User: What chemical problem does this site on an AAA family ATPase from Pseudomonadota pose for a minibinder?

Advisor: The largely helical site mixes aromatic and aliphatic side chains with acidic ones. A binder has to cover the greasy surfaces without leaving nearby charges and polar groups short of partners. All structures and binding changes here come from computation, not measurement.

User: The target sequence is: MHDCESLQPLIVLITGASGVGKTTLLKEIEQHYPQETISSHFFDSIGVLSFDDMIQQYGSTEKWQEVTTRRWIERLSQIHDKKLIFLEGQFNPEFALVPLREQGIENYLMICLHTEQAIREHRLSVLRNQPELADIHMNNWALFLKKKTIEMGGIILDSSKHDTNTLAMELIELIRKKLNLKSVRRG

The starting binder, 90 residues long, is: MTKEELFERLARNALRRLRLRNPDDPELAERFERAARAEARNVPGVDTLEDAARLALAFVSDFIEDAGIEPFAAFVMMRQLRRDAREELR

Co-folded model of the target and the binder:
């Protein structure tokens, strides 16, 4: 019998709407790990199509997001020299499930960073000077991401109630527990 | 360009995108057209081209929420319509 469970990197997927503080949280987390042991990736870094191009090239905005999420998971599955891999952005977490299974990735966390509407809208309007993003559709998107994350058994981190350092410590503890659980099971 | 022309161009852009996303739902497009004509009656009451653009954006935003457009599609559609408005106001 081959007892060949290889050690996989832990993949930490962080979704959330504009204004919830994903990038700030990730920057704080990075300070707690040697840089050579982690890599951080941003969903939008490979480009975001216009509405028209999404429809023209993929048939729907949802299909574009599904394909793009699959591409990200496939890219991350090829990273073997890191212990922790982060992907943050605005994506429906359900679209990660099939690619994660197809790539044999069991060692992952699904996180949604969420912020109460009033706080998120203040950050967008006042602190980022992007009042046009503080609308009902961004709020509906934020609620959708939270709902989908809960439905698939992921974890909600709430930046309304805790500052960035507290959330980072909470996420670090989740990471530590996931790595320890994997170690015990695999022996 | 007049306030009325600007409103009509933004509404037409939104209608085109609703048709692209929902090609099998002609009733949605007809509802949008009727609602847009009704909203156009408010255009004389605003003062500037910028205000007319805001009226169009608010109208489309409310319409697509009421229509139940999927949240990601709605957010991306509004992002694009805001870009259209900025281009028209340049």
């Amino acid at each position: 019998m081959h007892d060949c469970e290889s050690l996989q990197p832990l993949i930490v997927l962080i979704t959330g709407a504009s204004g919830v503080g994903k990038t700030t949280l990730l920057k704080e987390i990075e300070q707690h790990y040697p840089q050579e042991t982690i890599s951080s990736h941003f969903f939008d870094s490979i480009g975001v199509l216009s509405f028209d191009d999404m429809i023209q090239q993929y048939g729907s905005t949802e299909k574009w997001q599904e394909v793009t999420t699959r591409r990200w998971i496939e890219r991350l599955s090829q990273i073997h020299d890191k212990k922790l891999i982060f992907l943050e952005g605005q994506f429906n977490p359900e679209f990660a499930l099939v690619p994660l299974r197809e790539q044999g990735i069991e060692n992952y966390l699904m996180i949604c960073l969420h912020t109460e509407q009033a706080i998120r809208e203040h950050r967008l309007s006042v602190l980022r000077n992007q009042p046009e993003l503080a609308d009902i559709h961004m709020n509906n998107w934020a609620l959708f991401l939270k709902k989908k994350t809960i439905e698939m058994g992921g974890i909600i981190l709430d930046s309304s109630k805790h500052d960035t350092n507290t959330l980072a410590m909470e996420l670090i503890e989740l990471i530590r527990k996931k790595l320890n659980l994997k170690s015990v099971r695999r022996g | 360009m007049t306030k009325e022309e600007l409103f009509e161009r933004l509404a037409r852009n939104a209608l085109r995108r609703l048709r692209l996303r929902n090609p099998d739902d002609p009733e949605l497009a007809e509802r949008f057209e009727r609602a847009a004509r009704a909203e156009a009656r408010n255009v004389p009451g605003v003062d500037t081209l910028e205000d007319a653009a805001r009226l169009a954006l608010a109208f489309v935003s409310d319409f697509i929420e009421d229509a139940g457009i999927e949240p990601f599609a709605a957010f991306v559609m509004m992002r694009q319509l805001r870009r259209d408005a900025r281009e028209e106001l340049r």

How do they meet?

Advisor: In the model, binder helix 1 faces target F51 and D52, and helix 3 faces target I136 and H137. Helix 4 lies across both patches and reaches target W141 and F144. Each step is compared with the baseline, the best design so far.

User: Suppose F72->S/A73->Y were present. Would this become a poorer binder?

Advisor: No, it is predicted to be about as good. On helix 4, F72 covers target M54, T61, W64, Q65 and W141, while serine reaches only W141 and F144. Tyrosine settles against target F51 and T61, which alanine only grazes, perhaps offsetting the lost ring.

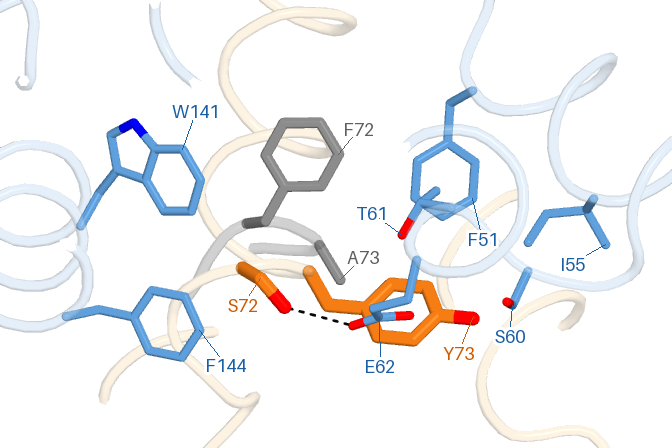
F72->S/A73->Y near target F51, T61 and W141, with old side chains gray, new ones orange and target residues blue. These views use one predicted model apiece and draw its polar contacts as dashes; a bond that most other predictions lack is treated as absent in the text.

User: How would binding shift with R17->L/E65->N?

Advisor: It would probably not shift. On helix 1, leucine keeps arginine's contact with target F51 but gives up the salt bridge to D52. On helix 3, position 65 trades packing against target I136 for a hydrogen bond to N140. These effects may cancel.

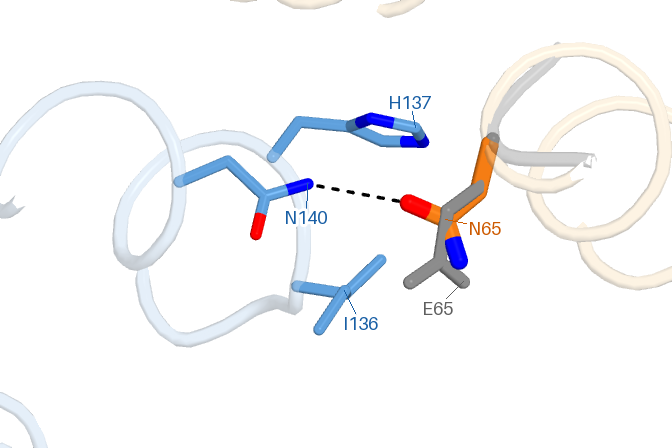
E65->N beside target I136, H137 and N140.

User: Is R17->F/A73->L an upgrade?

Advisor: No, a predicted downgrade. Both new side chains touch target F51, but the bridge to D52 goes, as does binder S61's side-chain hydrogen bond to target H137. More hydrophobic material around F51 apparently does not cover those losses.

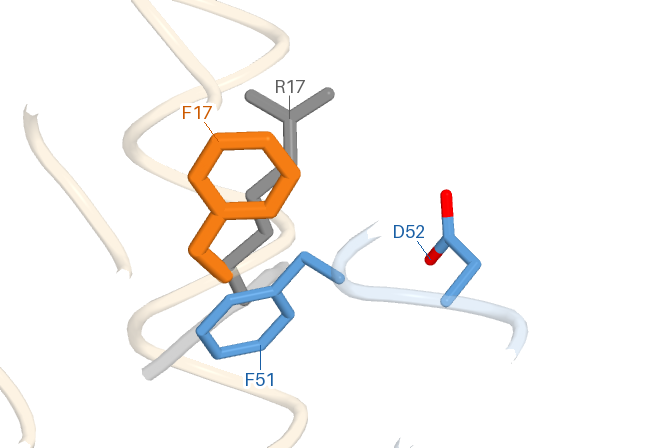
R17->F beside target F51 and D52.

User: Suppose the binder carried R17->F/R79->L. Would it be poorer?

Advisor: Yes, poorer in the prediction. Phenylalanine again keeps target F51 and loses D52. On helix 4, R79 donates a hydrogen bond to the backbone of target L49; leucine cannot, and only brushes L133. Either loss could contribute.

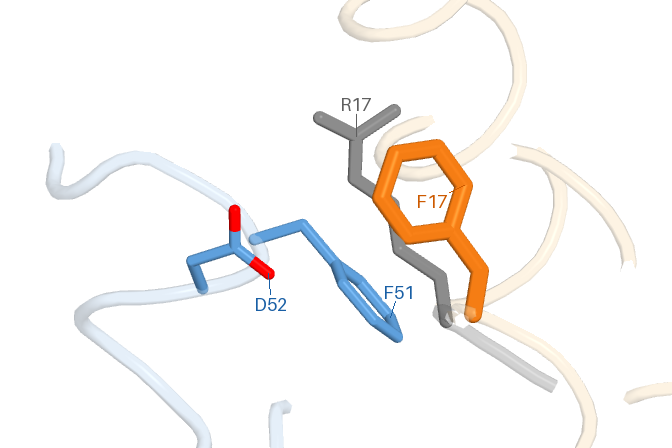
R17->F with target F51 and D52.

User: What would A73->V/M77->Q/R82->Q do to binding?

Advisor: It would likely weaken. V73 meets target E62, and Q77 keeps methionine's contact with target F51, though with a more polar group. Farther along helix 4, Q82 still holds target E132 but lacks the charge for arginine's salt bridge to D135, a plausible cost.

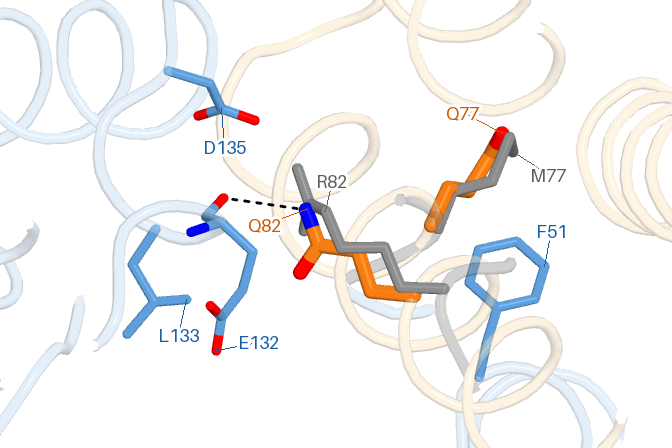
R82->Q/M77->Q near target F51, E132 and D135.

User: Would A73->Q/M78->N/R79->I be an upgrade?

Advisor: No, the model makes it a downgrade. Q73 touches target F51 and hydrogen-bonds through its backbone to E62. N78 stays against target H137, like methionine, and adds a bond to D135. I79 swaps the target L49 bond for packing on L133. The new hydrogen bonds may not repay the cost of stripping water from their polar groups.

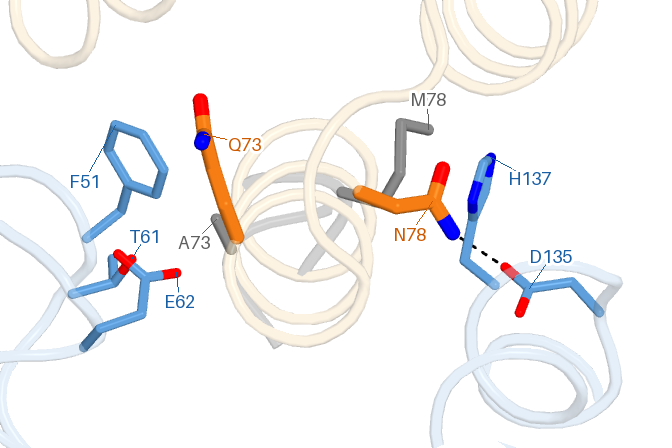
A73->Q/M78->N near target F51, E62, D135 and H137.

User: Suppose we had R17->N/F72->V/M78->L. Would the binder be poorer?

Advisor: Yes, it is expected to be far poorer. N17 keeps target F51 but loses D52, and L78 still touches target H137. V72 leaves target M54, T61 and W64, keeps Q65 and W141, and gains E62 and F144. Since the even smaller serine appears in a neutral step, shrinking position 72 does not by itself explain the drop.

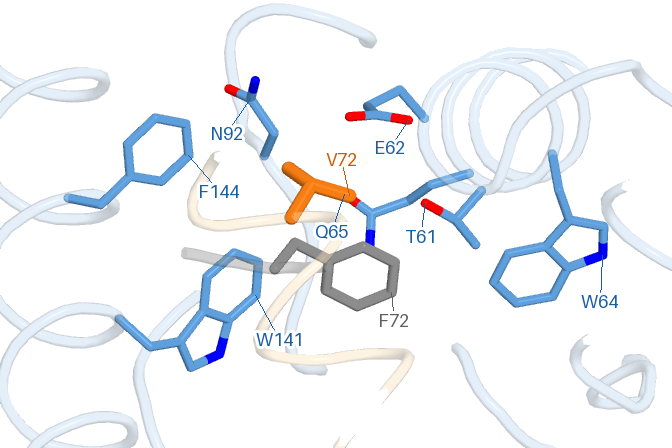
F72->V among target E62, W64, Q65, W141 and F144.

User: How would binding respond to R17->H/R79->Y?

Advisor: It would likely weaken sharply. Histidine stays on target F51 and replaces the D52 salt bridge with a hydrogen bond. Tyrosine rests on target L133 without bonding to L49, and binder F75 loses target W141. Every replacement of R79 so far accompanies a decline, suggesting that arginine suits this spot, though it is never changed alone.

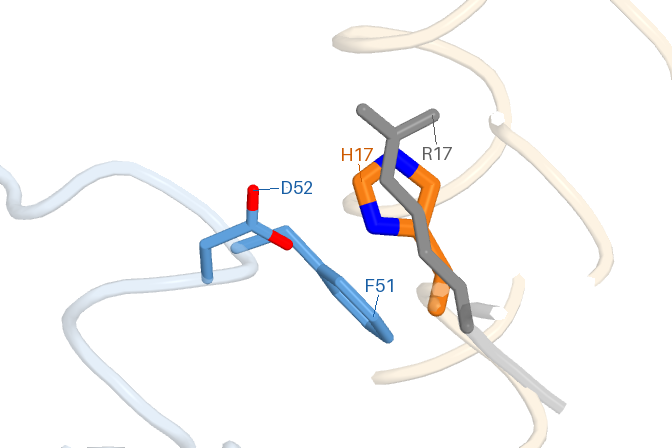
R17->H beside target F51 and D52.

User: Is E70->D/V76->T an upgrade?

Advisor: No, more of a predicted sidegrade. Position 70, in the loop before helix 4, stays negative and close to target E62, so any repulsion presumably remains. Threonine has nearly valine's shape and keeps its contacts with target F51 and M54.

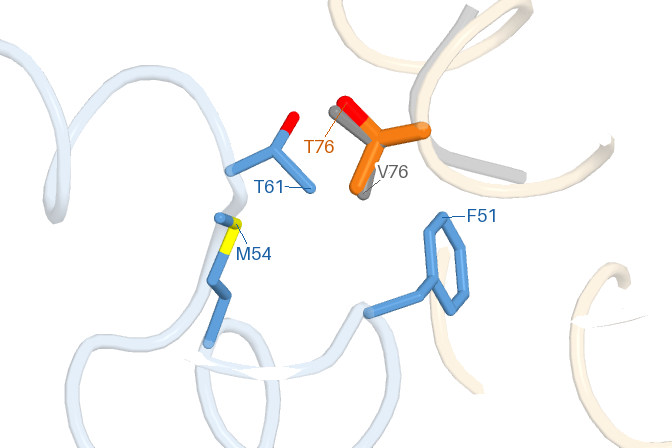
V76->T near target F51, M54 and T61.

User: Suppose V76->M/Q80->R were present. Would the binder be poorer?

Advisor: No, it is computed to be about as good. Methionine covers target F51 and M54 as valine does. On helix 4, position 80 exchanges packing on target F51 for a salt bridge to D52, while binder R79 loses its bond to target L49. It looks like an even trade.

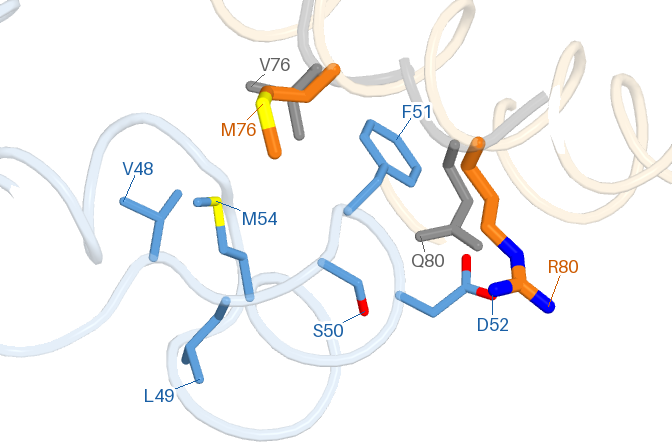
V76->M/Q80->R near target F51, D52 and M54.

User: How would binding shift if the binder took on S61->T/M78->R?

Advisor: It would likely weaken. On helix 3, threonine keeps the backbone hydrogen bond to target H137, but packing replaces serine's side-chain bond. R78 leaves target H137 to engage D135 and the E132 backbone, while binder R82 loses its own bond to that backbone. The arginines may be competing for partners.

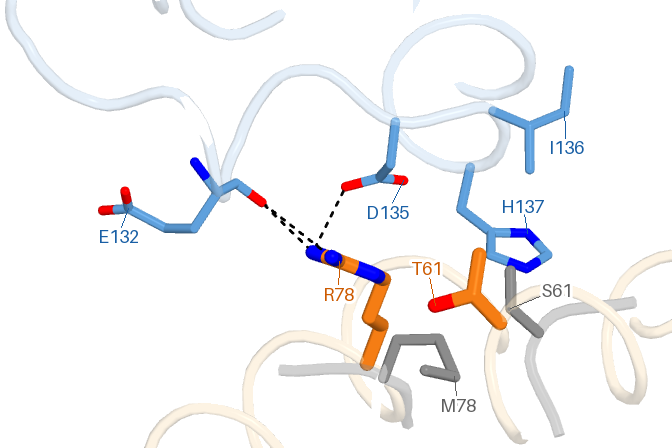
M78->R/S61->T near target E132, D135 and H137.

User: Is S61->A/E65->N/F72->I an upgrade?

Advisor: Yes, a predicted upgrade, and it becomes the baseline. A61 keeps only the backbone bond to target H137. N65 lies against target I136 and H137 and hydrogen-bonds to N140. I72 gives up target M54 and W64, retains T61, Q65 and W141, and adds E62, F95 and F144. Its branched chain may fit this aromatic cluster well, but no change can be credited alone. Binder R79's bond to target L49 also disappears, so that bond seems dispensable.

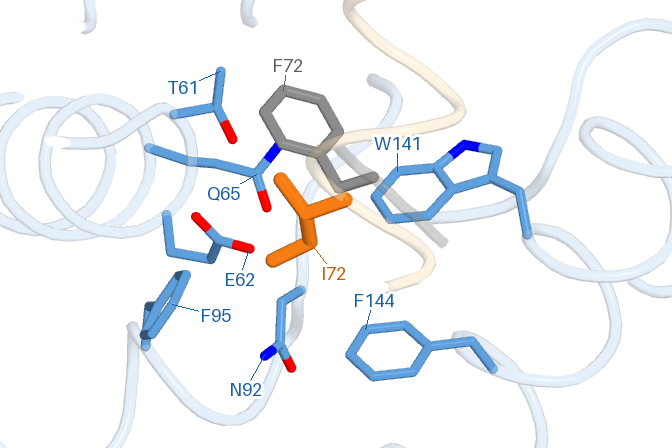
F72->I among target T61, E62, F95, W141 and F144.

User: Suppose that baseline gained R17->V/I64->H/N65->M. Would it be poorer?

Advisor: Yes, far poorer by prediction. V17 keeps target F51 without the D52 bridge. On helix 3, histidine finds no stable partner where I64 leans on target H137. M65 touches target I136 and N140 but loses the hydrogen bond and the H137 contact. A looser hold on both patches may explain the fall.

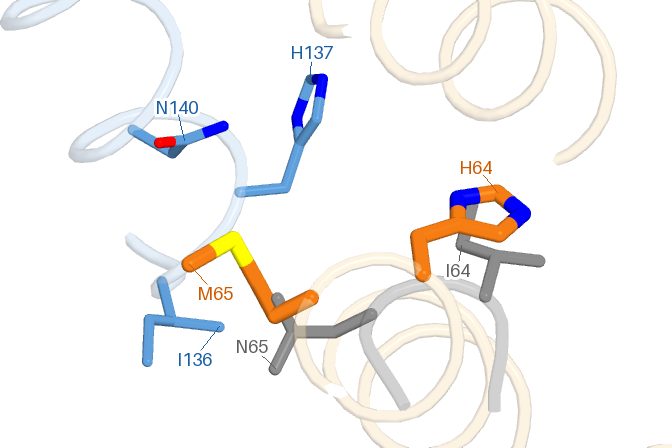
N65->M/I64->H near target I136, H137 and N140.

User: How would A73->P/Q80->T affect binding?

Advisor: It would probably strengthen, and both changes join the baseline. Proline rests against target E62, which alanine only skims. Threonine repeats what glutamine does in the preceding baseline, touching target S50 and F51 and bonding to the F51 backbone. The contacts change little; proline may help by stiffening the first turn of helix 4, a place where helices tolerate it.

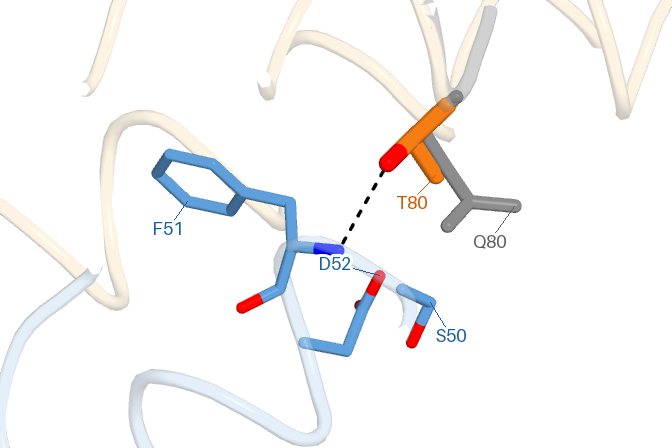
Q80->T beside target S50, F51 and D52.

User: Is I64->S/F75->H an upgrade?

Advisor: No, a large predicted downgrade. The model cannot place this variant reliably, so its contacts are unknown. In the baseline, I64 sits against target H137, and F75, on helix 4, against target Q90, M138 and W141. Making both more polar plausibly removes hydrophobic support.

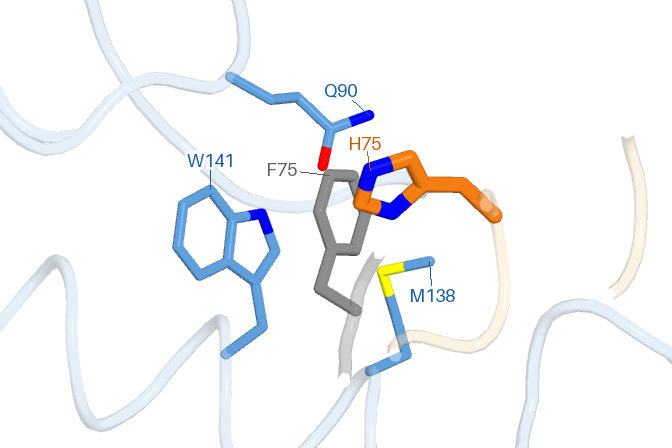
F75->H near target Q90, M138 and W141, with the variant overlaid on the baseline's pose.

User: Suppose R17->H/R21->L/I64->T were present. Would the binder be poorer?

Advisor: No, it is expected to be about as good, so the baseline stays. H17 keeps target F51 and hydrogen-bonds to D52 in place of the salt bridge. On helix 1, L21 touches target F51 as arginine does. T64 turns packing on target H137 into a hydrogen bond, suggesting that a polar residue can serve here if it finds a partner.

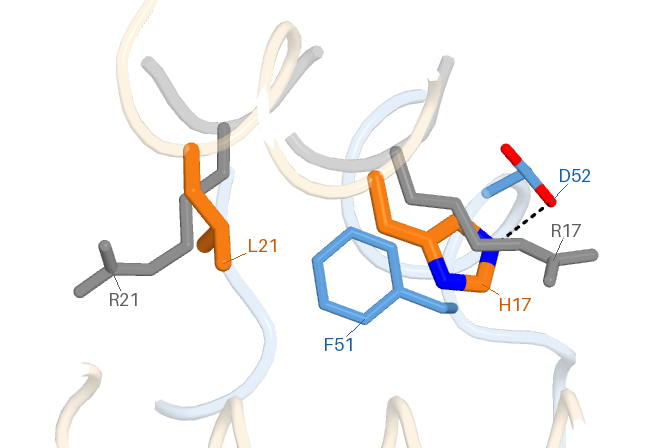
R17->H/R21->L beside target F51 and D52.

User: How would binding shift with A61->Y/F75->A?

Advisor: It would likely weaken greatly. Tyrosine spreads across target H137, M138 and N139, bonding to the backbone from M138 to N140, while A75 keeps target W141 but loses Q90 and M138. The binder shifts, and its I64 and N65 leave target H137. Added bulk at 61, the missing ring at 75, or both could be responsible.

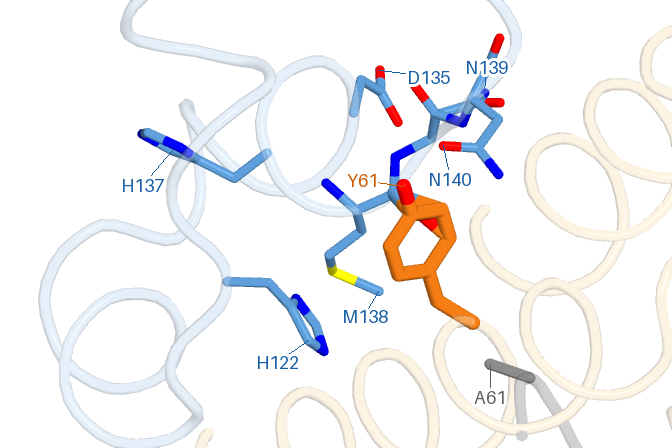
A61->Y near target H137, M138, N139 and N140.

User: Which design comes out best overall?

Advisor: The one carrying S61->A/E65->N/F72->I/A73->P/Q80->T. It is predicted to bind far better than the start, with a confidently modelled interface.

Its sequence is: MTKEELFERLARNALRRLRLRNPDDPELAERFERAARAEARNVPGVDTLEDAARLALAFVADFINDAGIEPIPAFVMMRTLRRDAREELR

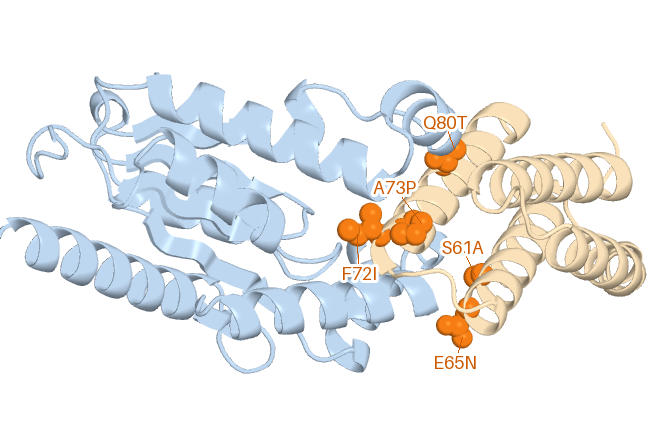
The whole final complex, with the target pale blue, the binder pale orange and side chains that differ from the start as orange spheres.

User: What does this target want from a binder?

Advisor: Because the changes come in groups, individual preferences are inferences. The predictions favor a hydrophobic face on helix 4, with I72 against target F95, W141 and F144, F75 against target M138 and W141, and M78 against target H137. P73 suits the start of that helix. Binder V76, M77 and T80 cover target F51, and position 76 also tolerates threonine or methionine.

On helix 3, they favor a small residue at 61, isoleucine or threonine at 64 to meet target H137, and asparagine at 65 to bond with target N140. Around the edges, binder R16 and R17 pair with target D52 and binder R82 with target D135, although R17 can be replaced in some combinations.

The changes to avoid are those seen only in predicted declines: losing the phenylalanine at 75, replacing M78 or R79, removing the charge at 82, and enlarging position 61. New hydrogen bonds or salt bridges are no guarantee of better predicted binding when existing packing is disturbed.